# Meeting a Phenylalanine on a Helix: A Minibinder for a VOC Domain-Containing Protein

What should a small protein place against a phenylalanine that stands on a helix, with acidic and polar residues all around it? That is the problem posed by this target, a VOC domain-containing protein from Candidatus Magasanikbacteria. The sequence shown may be one domain of it. Structures and verdicts on binding alike are computed from predicted complexes; nothing here is measured.

Target: MTGLETHITSPTTFLDKLFSSLAEVHIDVSNFFLDHICYRVETTEEYERYKNMLADYGTLLSETTVSGRLISTYKLHEPIVYKDRHIPLLELPSPKPGKHYDSGLEHAEFVIDTSFENFMAMYPEVQFETKDLQKEINPDIRISFDGYSVKFHQQSLEDVITFEQSQ

Starting binder, 76 residues: SEAAERLIDEFIDALLKLMRVPADPRLRERLREAFRAALRGSSPANRRADLMRAAFRILREHRREESERSQEGGRQ

The two are predicted to dock like this:
């Protein structure tokens, strides 16, 4: 067994589906930075196993409690390459209490350069999920597809973590 | 206090640089006002988190206003 892809399945297959879904709803992300992808795990035990494994492939930037459970963020030693994109971070959330998750790559997040309101207004037929606009730090909006989602936030996760830790 | 104002200004400088937001006197003043309010209501243990929350609130408002201005002002 070699490489990160042995553990997290093919990122290329995941991203091909994700970009196809965005194209179907006519969302153009060509100018937006894809700053991280998220790998979900089913159990707290799997979370701990994946943290230990990811230490071989990246540096732990942050592990914090978010919505009642731990989320780890890794800066990859070698970014995930997808076409001309270099994706620097992998996010690993532990499961929320009482929720079931299938293990696997589940979402990607893009940095937008407009207000959320203007972004959503550009795509009036898309059903955005807006509950996370209530987050006080780096709020996001989401589009759910079958088995995965795409999120949009206004600051890259690495920049938020770096600023938070520098002060 | 003078030390608190230095902290606020350093926090603003680091924020705008790291988040790649162009410096703008109105934005700076809004950040100062929000940070003063946050510091008045926070304990030392919560100070960083309270400043982060205030920062993101002001930045989100600023980006909404910039988006509205771009839609309206591009026809000059």
């Amino acid at each position: 067994m070699t490489g990160l892809e042995t553990h997290i399945t093919s990122p290329t297959t995941f991203l091909d589906k994700l970009f196809s879904s965005l194209a179907e709803v006519h969302i153009d992300v060509s100018n937006f930075f894809l700053d991280h992808i998220c790998y979900r795990v089913e159990t707290t035990e799997e979370y701990e196993r994946y943290k230990n494994m990811l230490a071989d492939y990246g540096t732990l930037l942050s592990e914090t409690t978010v919505s009642g459970r731990l989320i780890s963020t890794y800066k990859l030693h070698e970014p995930i390459v997808y076409k001309d994109r270099h994706i620097p971070l992998l996010e690993l959330p532990s499961p929320k209490p009482g929720k079931h998750y299938d293990s696997g790559l589940e979402h990607a997040e893009f940095v937008i350069d407009t207000s959320f309101e203007n972004f959503m207004a550009m795509y009036p037929e898309v059903q955005f999920e807006t509950k996370d606009l209530q987050k006080e730090i780096n709020p996001d909006i989401r589009i759910s597809f079958d088995g995965y989602s795409v999120k949009f936030h206004q600051q890259s996760l690495e920049d938020v973590i770096t600023f938070e830790q520098s002060q | 206090s003078e030390a608190a104002e230095r902290l606020i200004d350093e926090f603003i400088d680091a924020l705008l640089k790291l988040m790649r937001v162009p410096a703008d006197p109105r934005l700076r003043e809004r950040l100062r006002e929000a940070f003063r309010a946050a510091l008045r209501g926070s304990s030392p243990a919560n100070r960083r988190a309270d400043l982060m929350r205030a920062a993101f609130r002001i930045l989100r408002e600023h980006r909404r206003e910039e988006s509205e201005r771009s839609q309206e002002g591009g026809r000059q």

The phenylalanine is the target's F163. In the starting model, the binder's helix 1 lays F11, L15, L18 and M19 against it, and helix 3 adds M52. Around this center lie the target's acids D159, E136 and E164, and farther out its S115 and N118. Each step below alters the best design so far, called the parent, and a change is carried forward only if it displaces that parent.

## The rim: L133, E164 and D159

Consider the binder's R60, on helix 3. Its side chain hydrogen-bonds to the backbone of the target's L133 and packs against that residue. What does R to K at position 60 do? It is predicted to bind worse, so the parent stays. The model gives no reliable placement for K60, hence no new contacts to read. Lysine keeps the charge but has fewer hydrogen-bonding groups, which may be the cost.

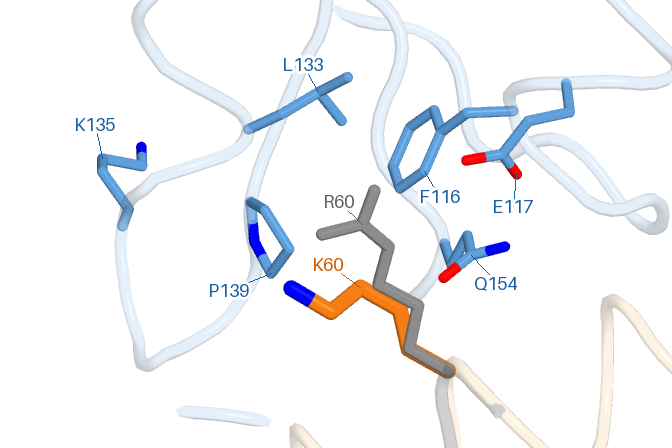
R to K at position 60, laid onto the parent's pose, with the old side chain gray, the new one orange and the target's E117, L133 and P139 blue. Here and below, any dashes link polar atoms that lie close in one sampled model; the text goes by what most predictions agree on, which may be fewer bonds.

Now take two changes at once: F to L at position 11 and R to H at position 48. F11 packs on the target's F163 and Q167; R48 packs on Q167 and hydrogen-bonds to the backbone of E164 and Q167. Can the pair replace them? The double variant is less likely to bind, by the model, and is dropped. Neither new residue is placed with confidence. Histidine is shorter than arginine and mostly uncharged, a possible handicap, but the step cannot divide the blame.

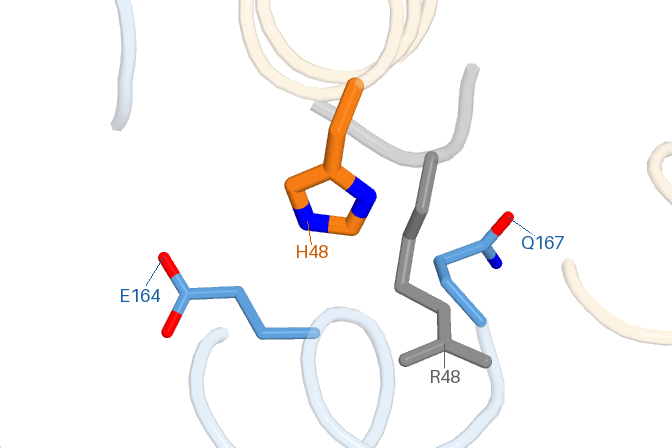
R to H at position 48, beside the target's E164 and Q167.

What if a charge is reversed? The next step joins R to D at position 20 with E to D at position 68. R20 forms a salt bridge with the target's D159, while E68 has no steady contact with the target. Together the changes are predicted to be damaging, and the parent is kept. The new side chains have no dependable positions. An acid facing D159 should be repelled, so position 20 is the likelier culprit, though the pair leaves this unproven.

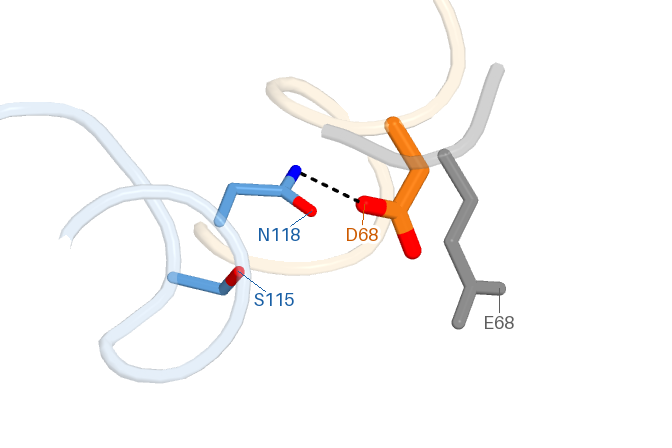
E to D at position 68, with the target's S115 and N118.

Could the arginines of helix 3 give way to uncharged side chains? Here R to I at position 60 comes with R to Y at position 64. R60 holds the backbone of L133, as before, and R64 packs on the target's S115. The model expects weaker binding, and the parent survives. It cannot place I60 or Y64 reliably. Isoleucine has no side-chain group to hydrogen-bond with L133, which may contribute; the part played by tyrosine stays unknown.

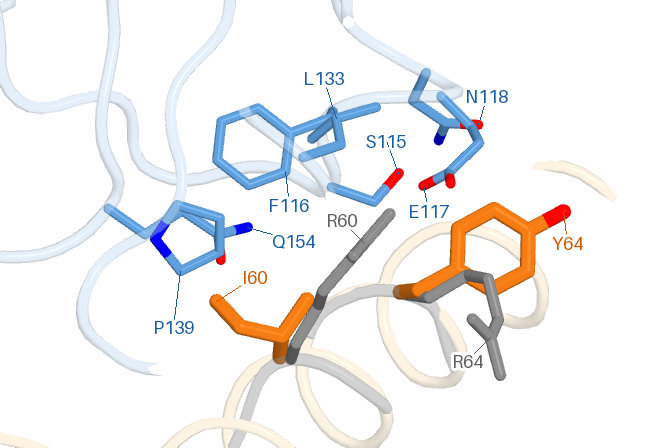
R to I at position 60 and R to Y at position 64, laid onto the parent's pose, near the target's S115, E117 and L133.

## F163 and its neighbors

Does position 11 need an aromatic ring? F11 touches F163 and Q167, and the change is F to V at position 11, alone. It is predicted to bind better, and V11 joins the parent. The valine still packs on F163 and Q167, while R60 loses its packing on L133. A smaller nonpolar side chain seems to be enough here, but these contacts do not explain why it should be an improvement.

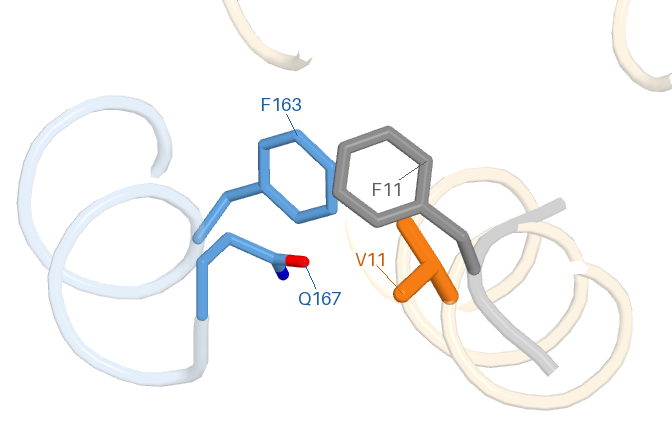
F to V at position 11, against the target's F163 and Q167.

One helical turn along, the binder's A14 has no steady contact with the target. What follows from A to L at position 14? The change is predicted to be advantageous and is carried forward. L14 now packs on F163, and elsewhere R60 gains a salt bridge with the target's E117. The likely reason is size: leucine brings nonpolar bulk to F163 that alanine lacks.

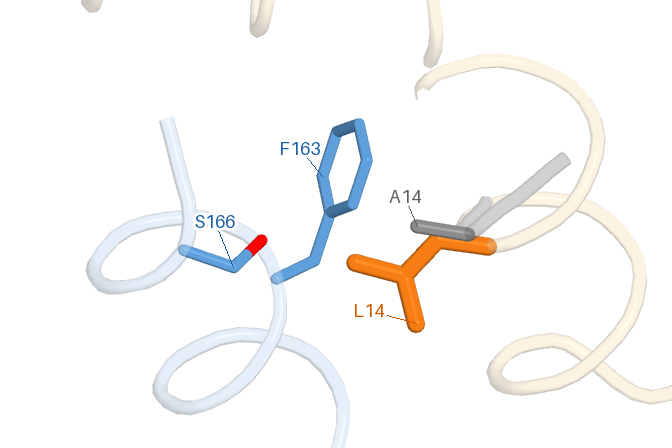
A to L at position 14, with the target's F163 and S166.

Back on helix 3, R48 packs on E164 and Q167 and hydrogen-bonds to the backbone of both. Can a small polar residue do the job, with R to T at position 48? This variant is predicted to bind far worse, and the parent is unchanged. T48 has no trustworthy placement. Threonine is short and uncharged, so it probably gives up both the reach and the attraction to E164.

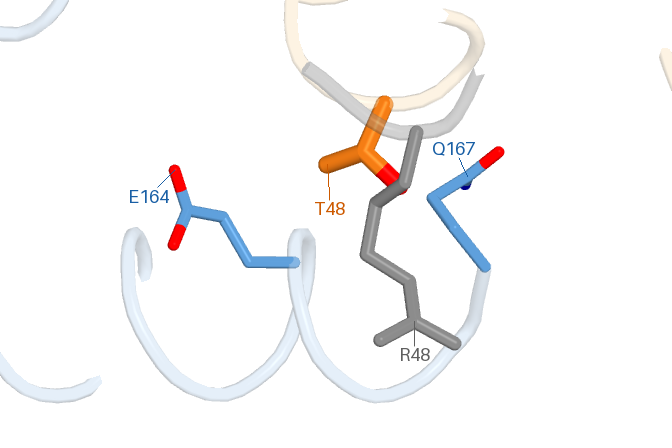
R to T at position 48, near the target's E164 and Q167.

Next to it is M52, which packs on the target's I137, F163, E164 and Q167. How does M to H at position 52 fare? It is less likely to bind, by the model, and goes no further. H52 keeps F163, E164 and Q167 but loses I137. F56 picks up F163 and drops N138, and R60 loses its salt bridge with E117. Histidine is more polar than methionine, which probably suits I137 and F163 less well.

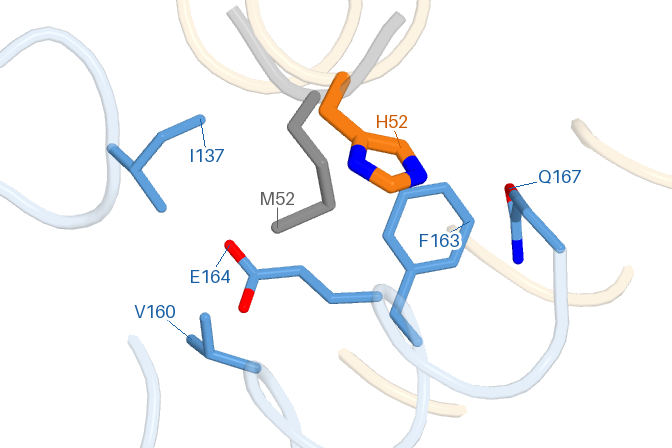
M to H at position 52, among the target's I137, F163 and E164.

## S115, N118 and the nearby acids

Farther along helix 3, the side chain of S67 hydrogen-bonds to the backbone of the target's S115. What would an acid do there, with S to D at position 67? The variant is predicted to bind better and becomes the parent. D67 keeps that bond, adds hydrogen bonds to the side chains of S115 and N118, and packs on T114, S115 and N118. Around it, R60 gains P139 but loses its salt bridge with E117, and R63 trades Q154 for D113. Aspartate offers more polar atoms than serine, which plausibly suits this polar patch.

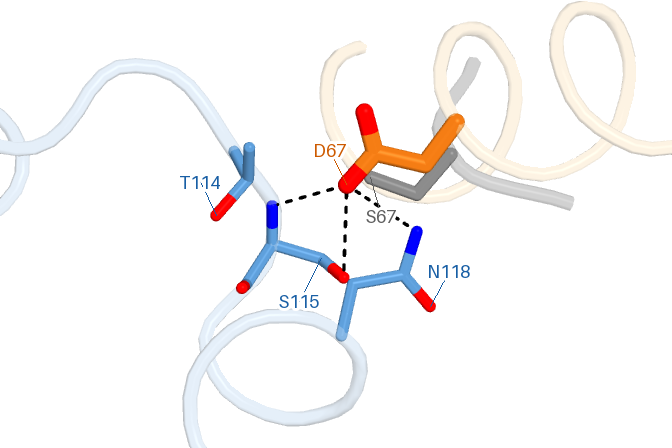
S to D at position 67, with the target's T114, S115 and N118.

What does R to H at position 48 do by itself? R48 still packs on E164 and Q167 and bonds to the backbone of both. Taken alone, the change is predicted to bind worse, and R48 remains. H48 packs on the same two residues and keeps the bond to the backbone of E164, but the one to Q167 is gone. Shorter and mostly uncharged, histidine probably makes a weaker partner for E164.

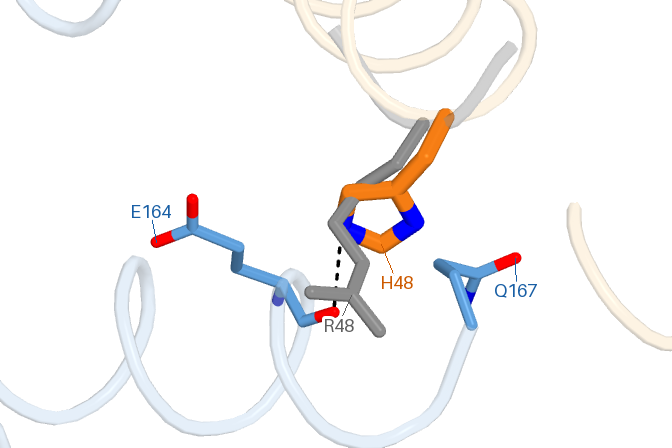
R to H at position 48, beside the target's E164 and Q167.

Suppose the positive charge is kept: R to K at position 48, together with R to K at position 53. R48 has the contacts just described; R53 packs on the target's E136 and I137 and forms a salt bridge with E136. The pair is predicted to be advantageous, and both lysines are carried forward. K53 keeps every contact of R53, while K48 keeps its packing but loses both backbone bonds. Retained charge near E136 and E164 fits the result, yet the contacts do not show where the gain comes from, or which lysine brings it.

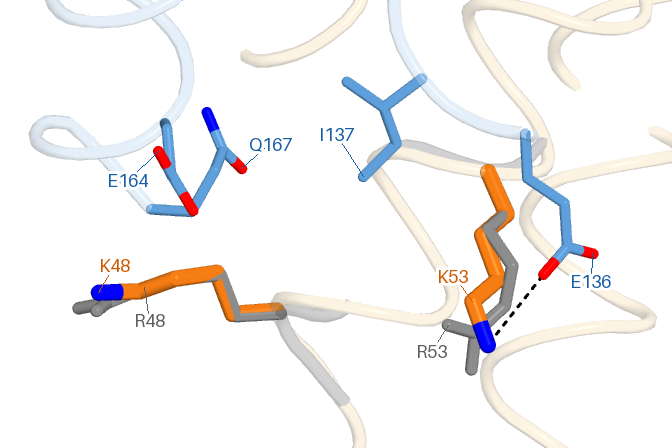
R to K at positions 48 and 53, with the target's E136, I137, E164 and Q167.

## The face of helix 1 and the D113 end

If valine serves at position 11, does it also serve at position 15? L15 packs on F163, and the change is L to V. By the model, this version is far less likely to bind, so L15 stays. V15 is not placed with any confidence. Valine is smaller than leucine and probably fills less of the space beside F163.

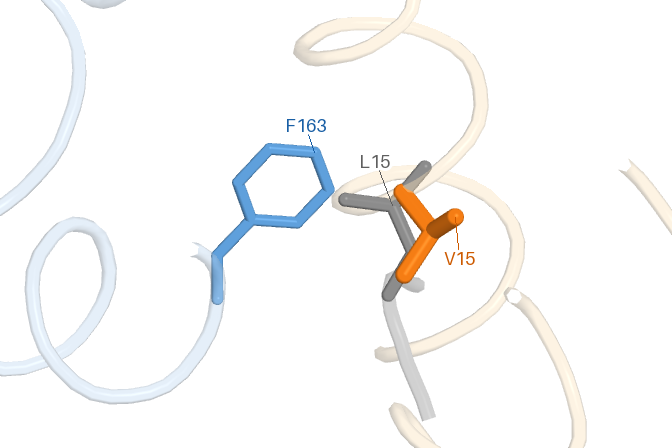
L to V at position 15, facing the target's F163.

M19 packs on the target's Q155, D159 and F163. Would a ring do better, with M to F at position 19? The model predicts better binding, and F19 enters the parent. It keeps all three contacts and adds V160, while R60 loses P139. The broad, nonpolar ring probably covers F163 and V160 well.

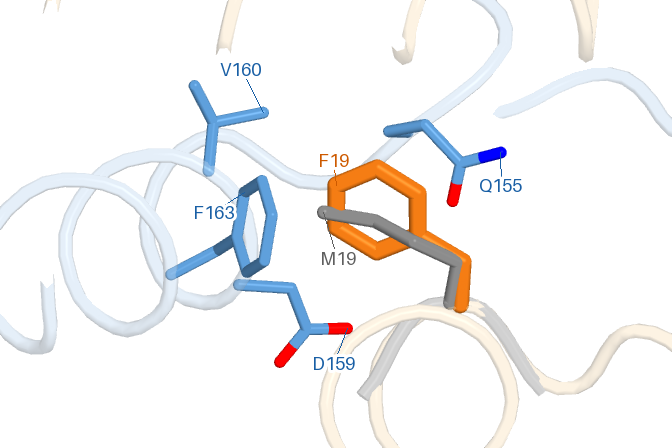
M to F at position 19, among the target's Q155, D159, V160 and F163.

Can a residue with no steady contact be put to work? E66 is one, and the change is E to R at position 66. It is predicted to be tolerated, with binding about the same, so the parent keeps E66. R66 does hydrogen-bond to the backbone of the target's D113. Evidently that one added bond does not shift the prediction.

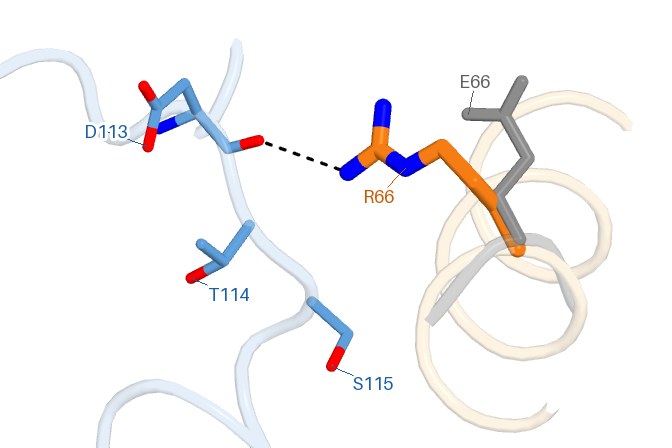
E to R at position 66, with the target's D113, T114 and S115.

What happens when polarity is swapped at two places: L to Q at position 18 and D to V at position 67? L18 packs on T162 and F163; D67 packs on S115 and N118 and hydrogen-bonds to both the backbone and the side chain of S115. The double variant is predicted to be severely damaging, and the parent stands. The binder shifts in its pose. Q18 makes only slight contact with Q154 and Q155, V67 has no steady contact, R63 leaves T114 and S115, and Q71 loses its hydrogen bond to N118. Each swap mismatches its surroundings, but their shares cannot be separated.

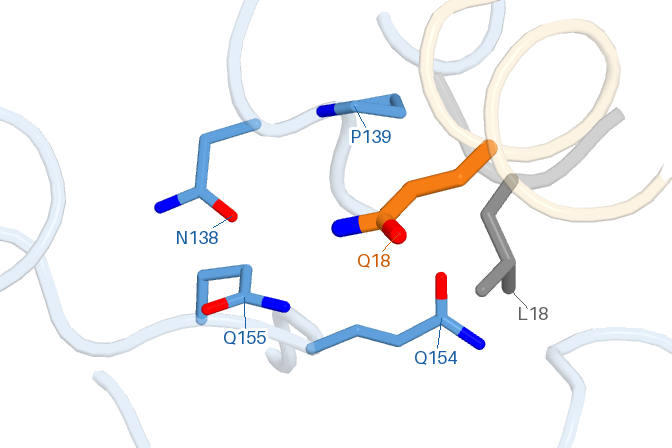
L to Q at position 18, the old binder laid onto the new pose, near the target's N138, P139, Q154 and Q155.

## What this target wants from a binder

The best design overall is the parent that took in F to V at position 19's neighbor on helix 1, position 11, then A to L at 14, S to D at 67, R to K at 48 and 53, and M to F at 19. It is predicted to bind far better than the starting design.

Final binder: SEAAERLIDEVIDLLLKLFRVPADPRLRERLREAFRAALRGSSPANRKADLMKAAFRILREHRREEDERSQEGGRQ

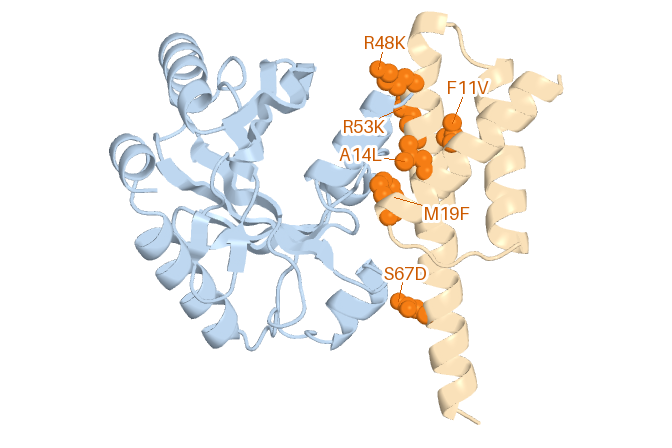
The whole final complex, target pale blue and binder pale orange, with the side chains that differ from the start as orange spheres.

The predictions favor a nonpolar helix 1 over F163: valine at 11, leucine at 14 and 15, and phenylalanine at 19. Size matters position by position, since valine is favored at 11 but strongly disfavored at 15. Leucine at 18 also packs on F163, though its only replacement was tested alongside another change. On helix 3, methionine at 52 is favored over histidine.

Around that center, the predictions favor positive charge facing the target's acids. Position 48 does poorly with threonine or histidine; lysine is favored there only in company with lysine at 53. Arginine at 20 pairs with D159, and reversing its charge looks unwise, though that too was tested in a pair. At 60, arginine is favored over lysine for holding the backbone of L133.

At S115 and N118, the preference turns to a side chain rich in hydrogen-bonding atoms: aspartate at 67 is favored over serine, and valine there belongs to a pair that fails badly in the model. What to avoid, then, is polarity against F163, lost charge beside E164, and, more tentatively, a nonpolar side chain at the S115 patch.